Student: The target is an HTH hxlR-type domain-containing protein from Alphaproteobacteria: MEVSPALTDPTNPMHADCPGRDVFKLITGRWTLLILWSLKSGTLRFFQIRDQVEGVSERVLSSALKDLCRHGLISRHVEPSVPPKVSYSLTPCGAGLLDVMGQITGWIASELDTIEAAKRRYDES

The starting nanobody, numbered sequentially along its chain, is: QVQLVESGGGLVQAGGSLRLSCAASGFSIEFHISAWYRQAPGKEREWVAAIDGLSGDTKYADSVKGRFTISRDNAKNTVYLQMNSLKPEDTAVYYCYVDADGEYWGQGTQVTVSA

The two are predicted to dock like this:
Amino acid sequence: MEVSPALTDPTNPMHADCPGRDVFKLITGRWTLLILWSLKSGTLRFFQIRDQVEGVSERVLSSALKDLCRHGLISRHVEPSVPPKVSYSLTPCGAGLLDVMGQITGWIASELDTIEAAKRRYDES
Amino acid sequence: QVQLVESGGGLVQAGGSLRLSCAASGFSIEFHISAWYRQAPGKEREWVAAIDGLSGDTKYADSVKGRFTISRDNAKNTVYLQMNSLKPEDTAVYYCYVDADGEYWGQGTQVTVSA
């Protein structure tokens, strides 16, 4: 019995076992885009990211940064200075993702009026 | 409220040992760098050791390497400094430090090493 080549594609998100599903969950997370955008300009300290990402708590930001580091989208740097400093920057992979997410935001901007009109029609019956 | 509370300081003879503790509350040390600093009278505060709460990786100042060991217990949210083979020049106030959503410092604990 031969297995179809389509059934062995590890990048097909329609498959439950697709390794990319964890990445899809991460990039659709509430804070992911905002954190990546904050790092577009360069390396930032934890408090600088927190200040730019309005509304995020220390606990939530810490967890998100851990997940982004774990997925190789950002790098966590430790500088042996006085006092010691931790900073974060995009990896090449993370910068690539930010470019893709920028295309999504561009689509939103171009379609926003159409989407809002559709919502109004739905709500007004 | 964020707090760092050091303990374990005291008077000890040269060659002796002490273990400092730093209990953190109001945030988790697991995601941040924790460190020990010390300040002798009339001198600038100097870095002694650091530990990454996430990886457990450690770094030491050359003056204490091989004699001091920094560690942490994430479940107890506590950082430790084991100081062995103490010398009179280790006499200082020792401060716990954590770099989180702000720079947090303890009030310090005195370590005095007599000749």

Tutor: Every structure and binding outcome here is computed, not measured.

Student: The first trial is D52->E in the binder's CDR2, where D52 forms a salt bridge with R76 on a target strand. What happens?

Tutor: It is predicted to diminish binding greatly, so the starting design remains the baseline. The variant has no reliable pose from which to read contacts. Glutamate keeps the charge but is one carbon longer, suggesting that the acid's placement matters.

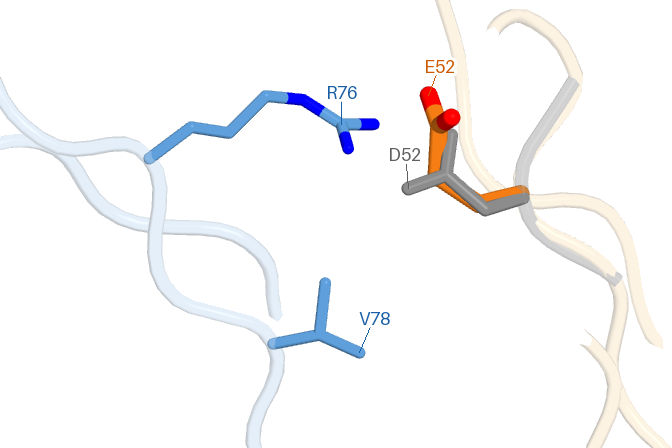
D52->E overlaid on the earlier pose near R76 and V78, with the old side chain gray, the new one orange and target residues blue. These views use one predicted model apiece and draw its polar contacts as dashes; some don't hold up in repeat predictions, and the text doesn't count them.

Student: What about D52->N, opposite the same arginine?

Tutor: A large drop in binding is predicted, again with an uncertain pose. Asparagine is about aspartate's size but neutral, so pairing with the target's R76 probably takes both the right reach and a negative charge.

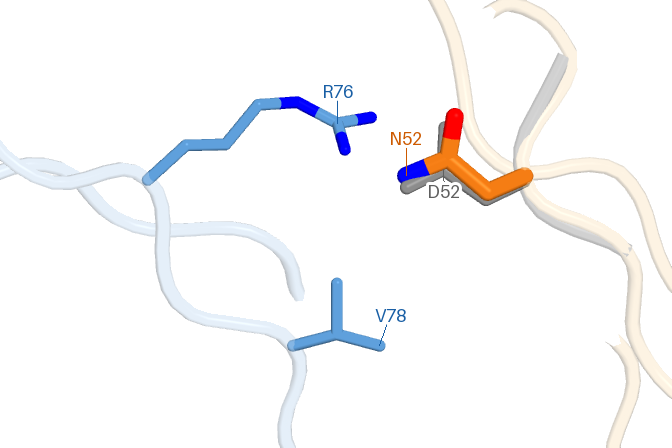
D52->N overlaid on the earlier pose, beside target R76 and V78.

Student: In CDR1, I33 packs against the target's V78, P84 and V86. How does I33->T fare?

Tutor: Predicted binding diminishes sharply, and the binder cannot be placed with confidence. Threonine is branched like isoleucine but smaller and polar, likely a poor match for those three nonpolar side chains.

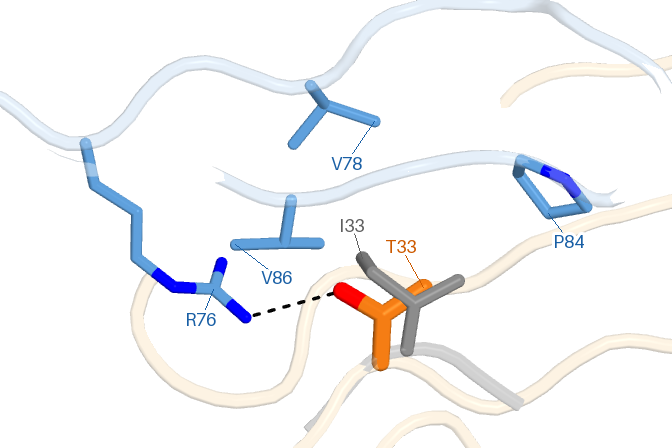
I33->T with target R76, V78, P84 and V86.

Student: E30, also in CDR1, makes a salt bridge with K66 on a target helix. And with E30->K?

Tutor: That mutation is predicted to diminish binding greatly. No dependable pose emerges, but the charge reversal plausibly turns an attraction into repulsion between two lysines.

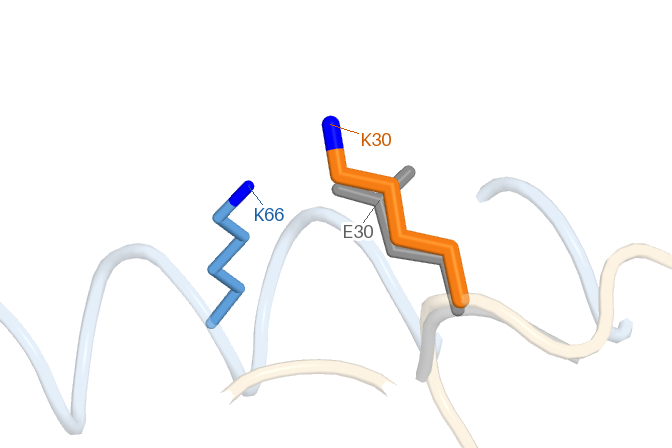
E30->K overlaid on the earlier pose, opposite target K66.

Student: What does I33->G do, removing the side chain that lies on the target's valines and proline?

Tutor: It is predicted to diminish binding, and the pose is unresolved. Presumably the hydrophobic packing is lost. The setback is smaller than with threonine, which the contacts don't explain.

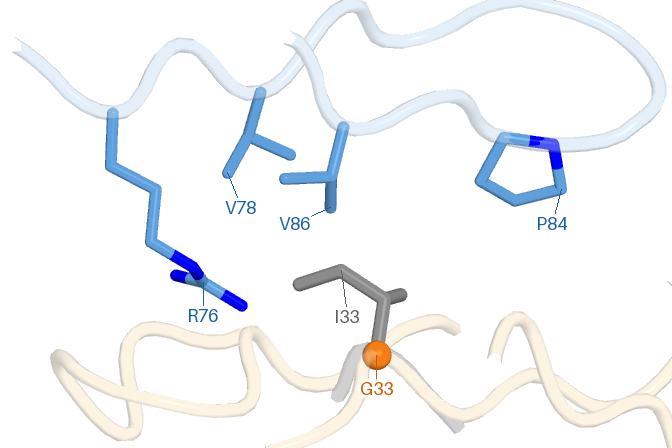
I33->G overlaid on the earlier pose, near target R76, V78, P84 and V86.

Student: Next is D52->P, at the partner of the target's R76.

Tutor: Binding is expected to diminish steeply, with no trustworthy pose. Proline has no charge to offer the arginine, and its ring may also constrain the CDR2 backbone.

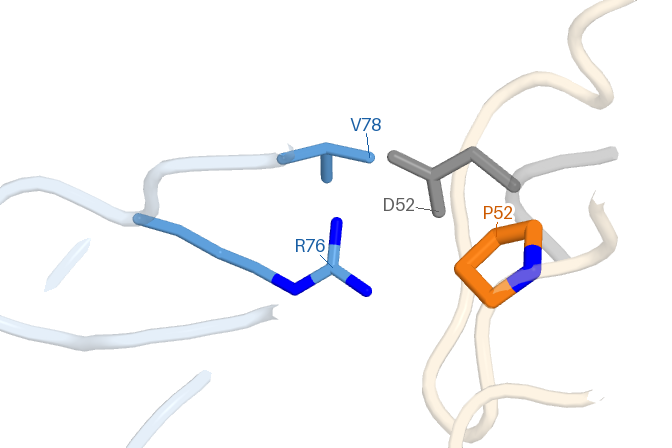
D52->P beside target R76 and V78.

Student: The binder's H32, in CDR1, rests on the target's F46 and hydrogen-bonds to its E58. What comes of H32->Q?

Tutor: The prediction is diminished binding, without a settled pose. Glutamine can still donate a hydrogen bond, so what it lacks may be histidine's compact, flat ring against F46.

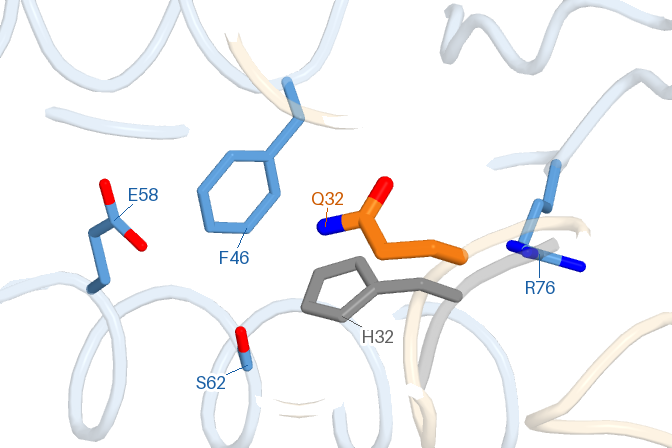
H32->Q among target F46, E58, S62 and R76.

Student: Suppose D52->Y puts an aromatic ring where the acid meets the target's R76.

Tutor: That is predicted to diminish binding severely, and the placement is unclear. Aromatic rings can stack against arginine, but here a bulky neutral group apparently cannot replace the salt bridge.

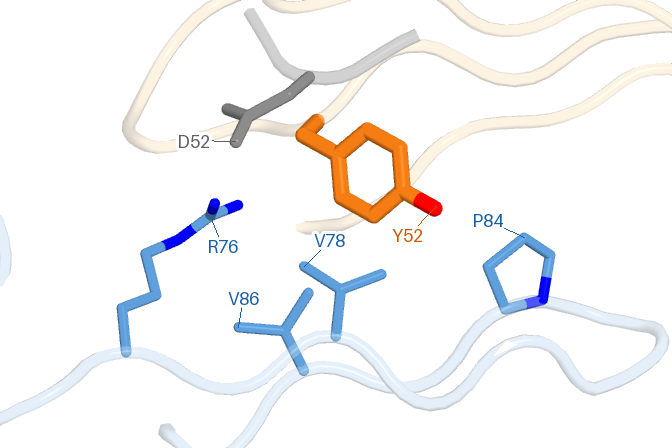
D52->Y near target R76, V78, P84 and V86.

Student: And I33->W, against the target's V78, P84 and V86?

Tutor: Predicted binding diminishes, and no convincing pose appears. Tryptophan is largely nonpolar but much bigger, so this patch seems to select for shape as well as hydrophobicity.

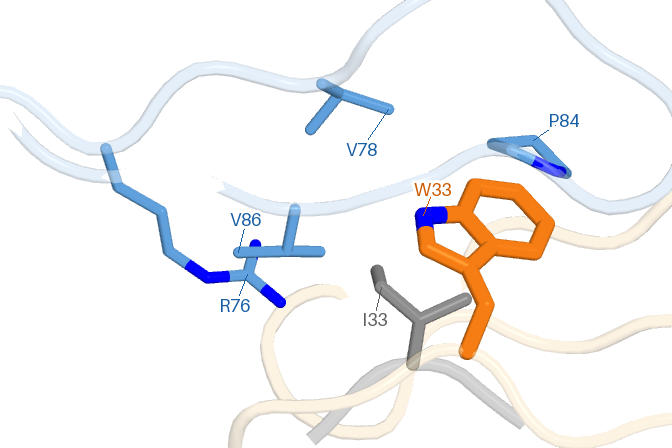
I33->W with target R76, V78, P84 and V86.

Student: In CDR3, D99 has a salt bridge with R45 in a target loop. What follows from D99->Y?

Tutor: The mutation is predicted to diminish binding greatly. With the pose in doubt, the cause is an inference: tyrosine removes the charge that R45 pairs with and adds bulk.

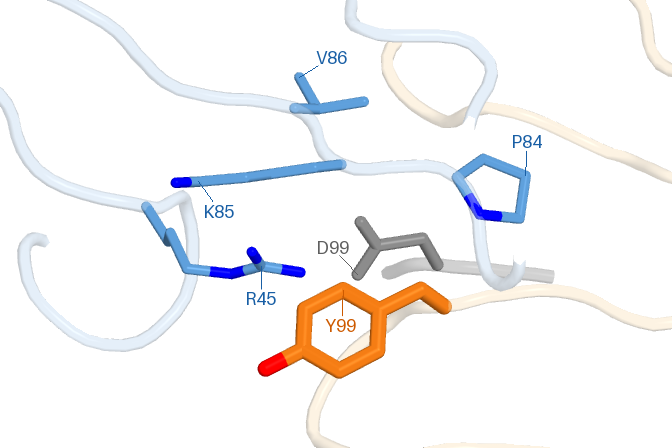
D99->Y near target R45, P84, K85 and V86.

Student: Nearby, the binder's D101 packs against the target's F46 and E58, and holds its R50 through a salt bridge and a backbone hydrogen bond. How about D101->Y?

Tutor: Predicted binding is essentially unchanged, so the baseline stays. Y101 lies against R50 and E58 and hydrogen-bonds to E58, while the binder's H32 loses its own bond to E58. The new contacts may offset the lost ones, or the salt bridge may be worth little with the acidic E58 so close.

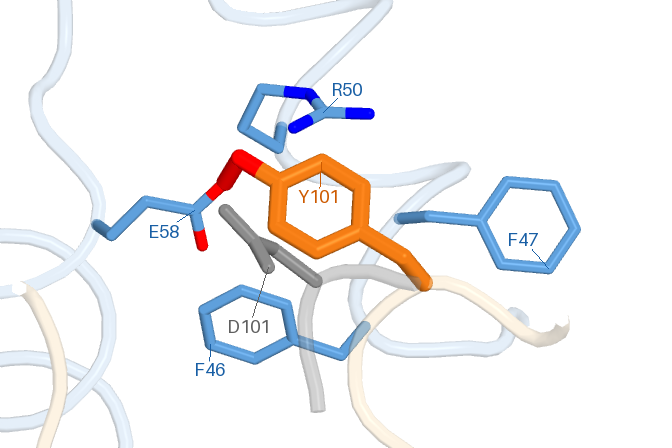
D101->Y among target F46, F47, R50 and E58.

Student: Then H32->W, changing the ring that touches the target's F46 and E58?

Tutor: It is predicted to diminish binding, leaving the pose uncertain. Being aromatic is apparently not enough; the larger ring may not fit where histidine does.

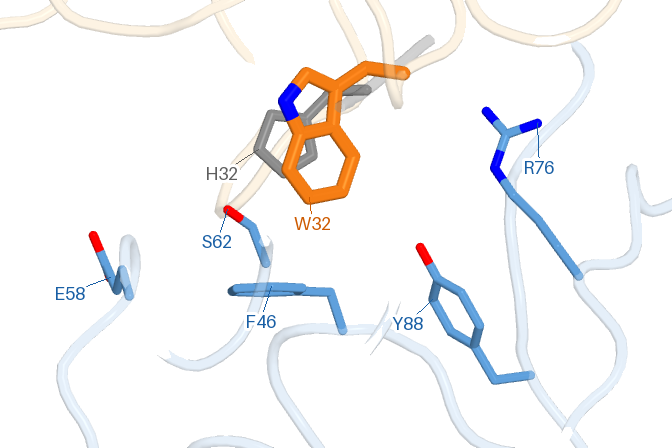
H32->W among target F46, E58, S62, R76 and Y88.

Student: What if I33->P goes onto the target's valine and proline patch?

Tutor: Expect binding to diminish greatly, with no credible pose. Proline is nonpolar, but it reaches less far than isoleucine and lacks a backbone NH, so it could disturb both the packing and the shape of CDR1.

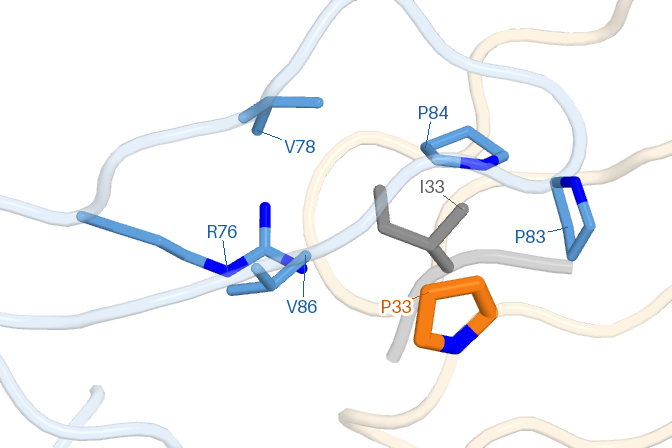
I33->P near target R76, V78, P83, P84 and V86.

Student: D101->G removes the side chain that contacts the target's F46, R50 and E58. What is the result?

Tutor: It is predicted to boost binding and becomes the baseline. G101 keeps the backbone hydrogen bond to R50. The binder's Y104 now hydrogen-bonds to R50 and E58, and its F31 reaches the target's L65, though H32 loses its bond to E58. Glycine may give CDR3 room to settle while taking an acid away from E58.

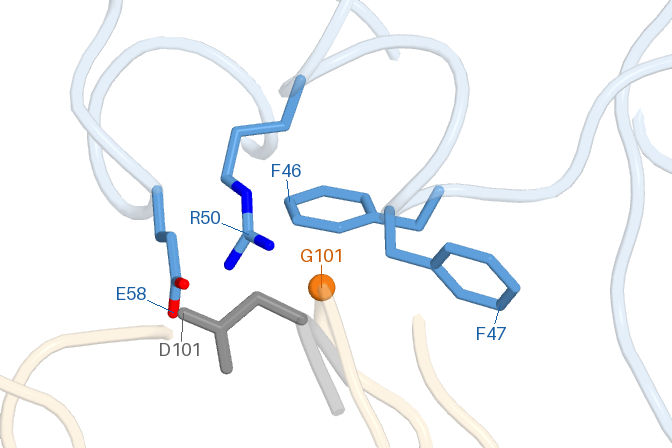
D101->G with target F46, F47, R50 and E58.

Student: On that baseline, what does D99->E do at the salt bridge with the target's R45?

Tutor: It makes little difference to predicted binding and is not kept. E99 preserves the bridge and touches the target's K85. The binder's A100 and Y104 gain contacts with target F47, but G101 and Y104 lose hydrogen bonds to R50. Unlike position 52, this one seems to accept either length of acid.

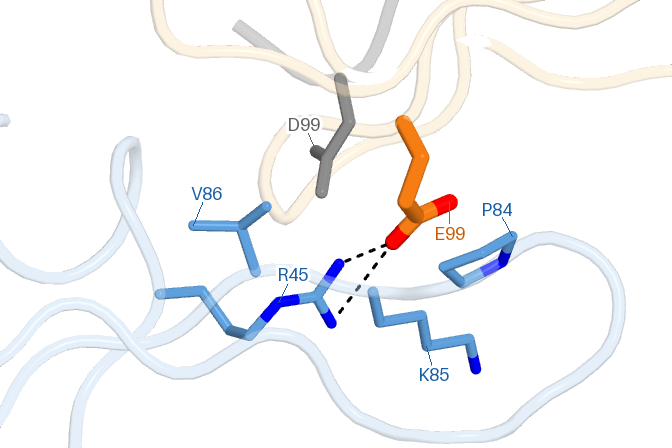
D99->E near target R45, P84, K85 and V86.

Student: G102 in CDR3 only grazes the target's F47. How does G102->R turn out?

Tutor: The mutation is predicted to boost binding, so it joins G101 in the baseline. R102 packs against F47 and forms a salt bridge with the target's D51. These gains presumably outweigh sitting near the target's positive R50 and losing hydrogen bonds, those from G101 and Y104 to R50 and from H32 to target S62.

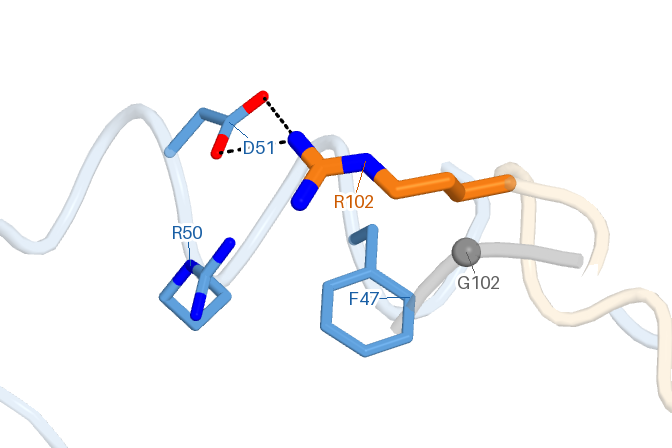
G102->R beside target F47, R50 and D51.

Student: The binder's A100 packs against the target's F46 and F47, and its backbone hydrogen-bonds to theirs. What about A100->D?

Tutor: A boost in binding is predicted, and D100 is carried forward too. It keeps both backbone bonds and the packing on F46, but not on F47. CDR1 also shifts: F27 meets the target's E58, the S28 backbone hydrogen-bonds to it, and F31 trades packing on C69, R76 and Y88 for S62. Aspartate makes no new salt bridge, so the benefit may come from this reseating, though the contacts don't establish that.

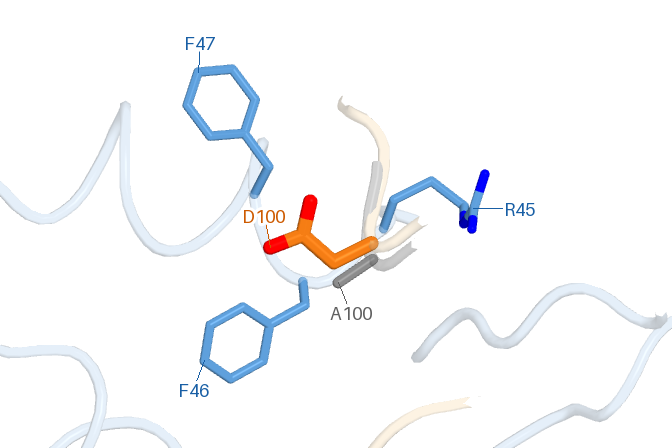
A100->D with target R45, F46 and F47.

Student: With those mutations in place, D52 still pairs with the target's R76. What does D52->W give?

Tutor: It is predicted to diminish binding greatly, with no reliable pose, and the baseline holds. As with the other replacements here, the likely cost is losing a short acid well placed for R76.

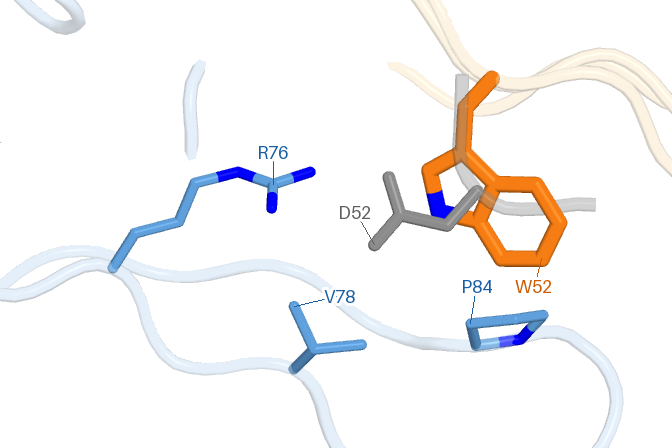
D52->W near target R76, V78 and P84.

Student: The binder's G101 now just brushes the target's R45 and F47. And G101->M?

Tutor: Predicted binding diminishes, so glycine stays. M101 packs against the target's F46 and E58, but F31 returns to its earlier contacts, S28 loses its bond to E58, and the binder's A35 leaves target P83. Aspartate and tyrosine also trail glycine here, suggesting that a side chain hinders the preferred seating even while adding contacts.

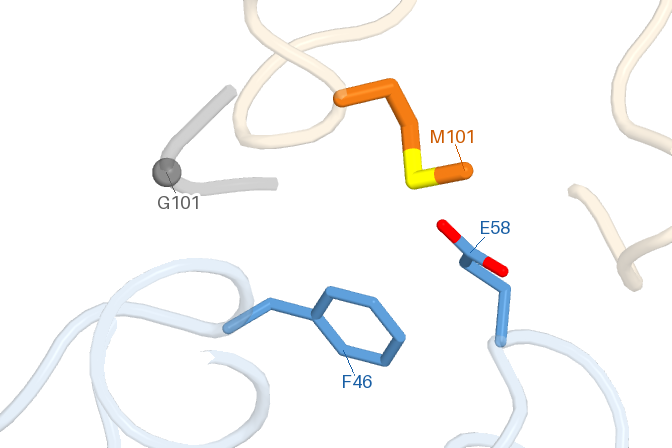
G101->M beside target F46 and E58, with the old binder overlaid on the new pose.

Student: Which design is best overall?

Tutor: The one carrying A100->D, D101->G and G102->R. It is predicted to bind far better than the start, although confidence in its interface is only moderate. Its sequence is: QVQLVESGGGLVQAGGSLRLSCAASGFSIEFHISAWYRQAPGKEREWVAAIDGLSGDTKYADSVKGRFTISRDNAKNTVYLQMNSLKPEDTAVYYCYVDDGREYWGQGTQVTVSA

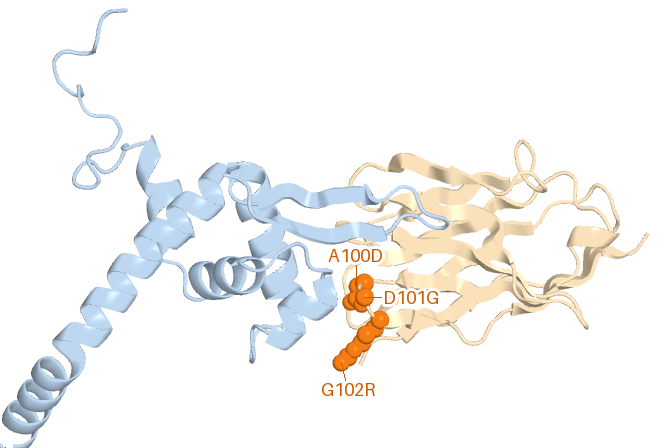
The final complex, with the target pale blue, the binder pale orange and side chains that differ from the start as orange spheres.

Student: So what does this target want from a binder?

Tutor: The predictions favor acids facing its basic residues: aspartate specifically at binder position 52 for R76, glutamate at 30 for K66, and either acid at 99 for R45. They favor isoleucine at 33 on the target's P84 and V86, and histidine at 32 against its F46. The binder's F31, W47 and Y97 add aromatic packing, though they go untested.

In CDR3, they favor aspartate at 100, bonded through its backbone to target F46 and F47, glycine at 101, and arginine at 102. That arginine still lies on F47 in the final model, but its bridge to D51 does not persist.

They argue against removing or reversing the charges at 30, 52 and 99, lengthening the acid at 52, making 33 smaller, polar or bulkier, putting glutamine or tryptophan at 32, and filling the space at 101.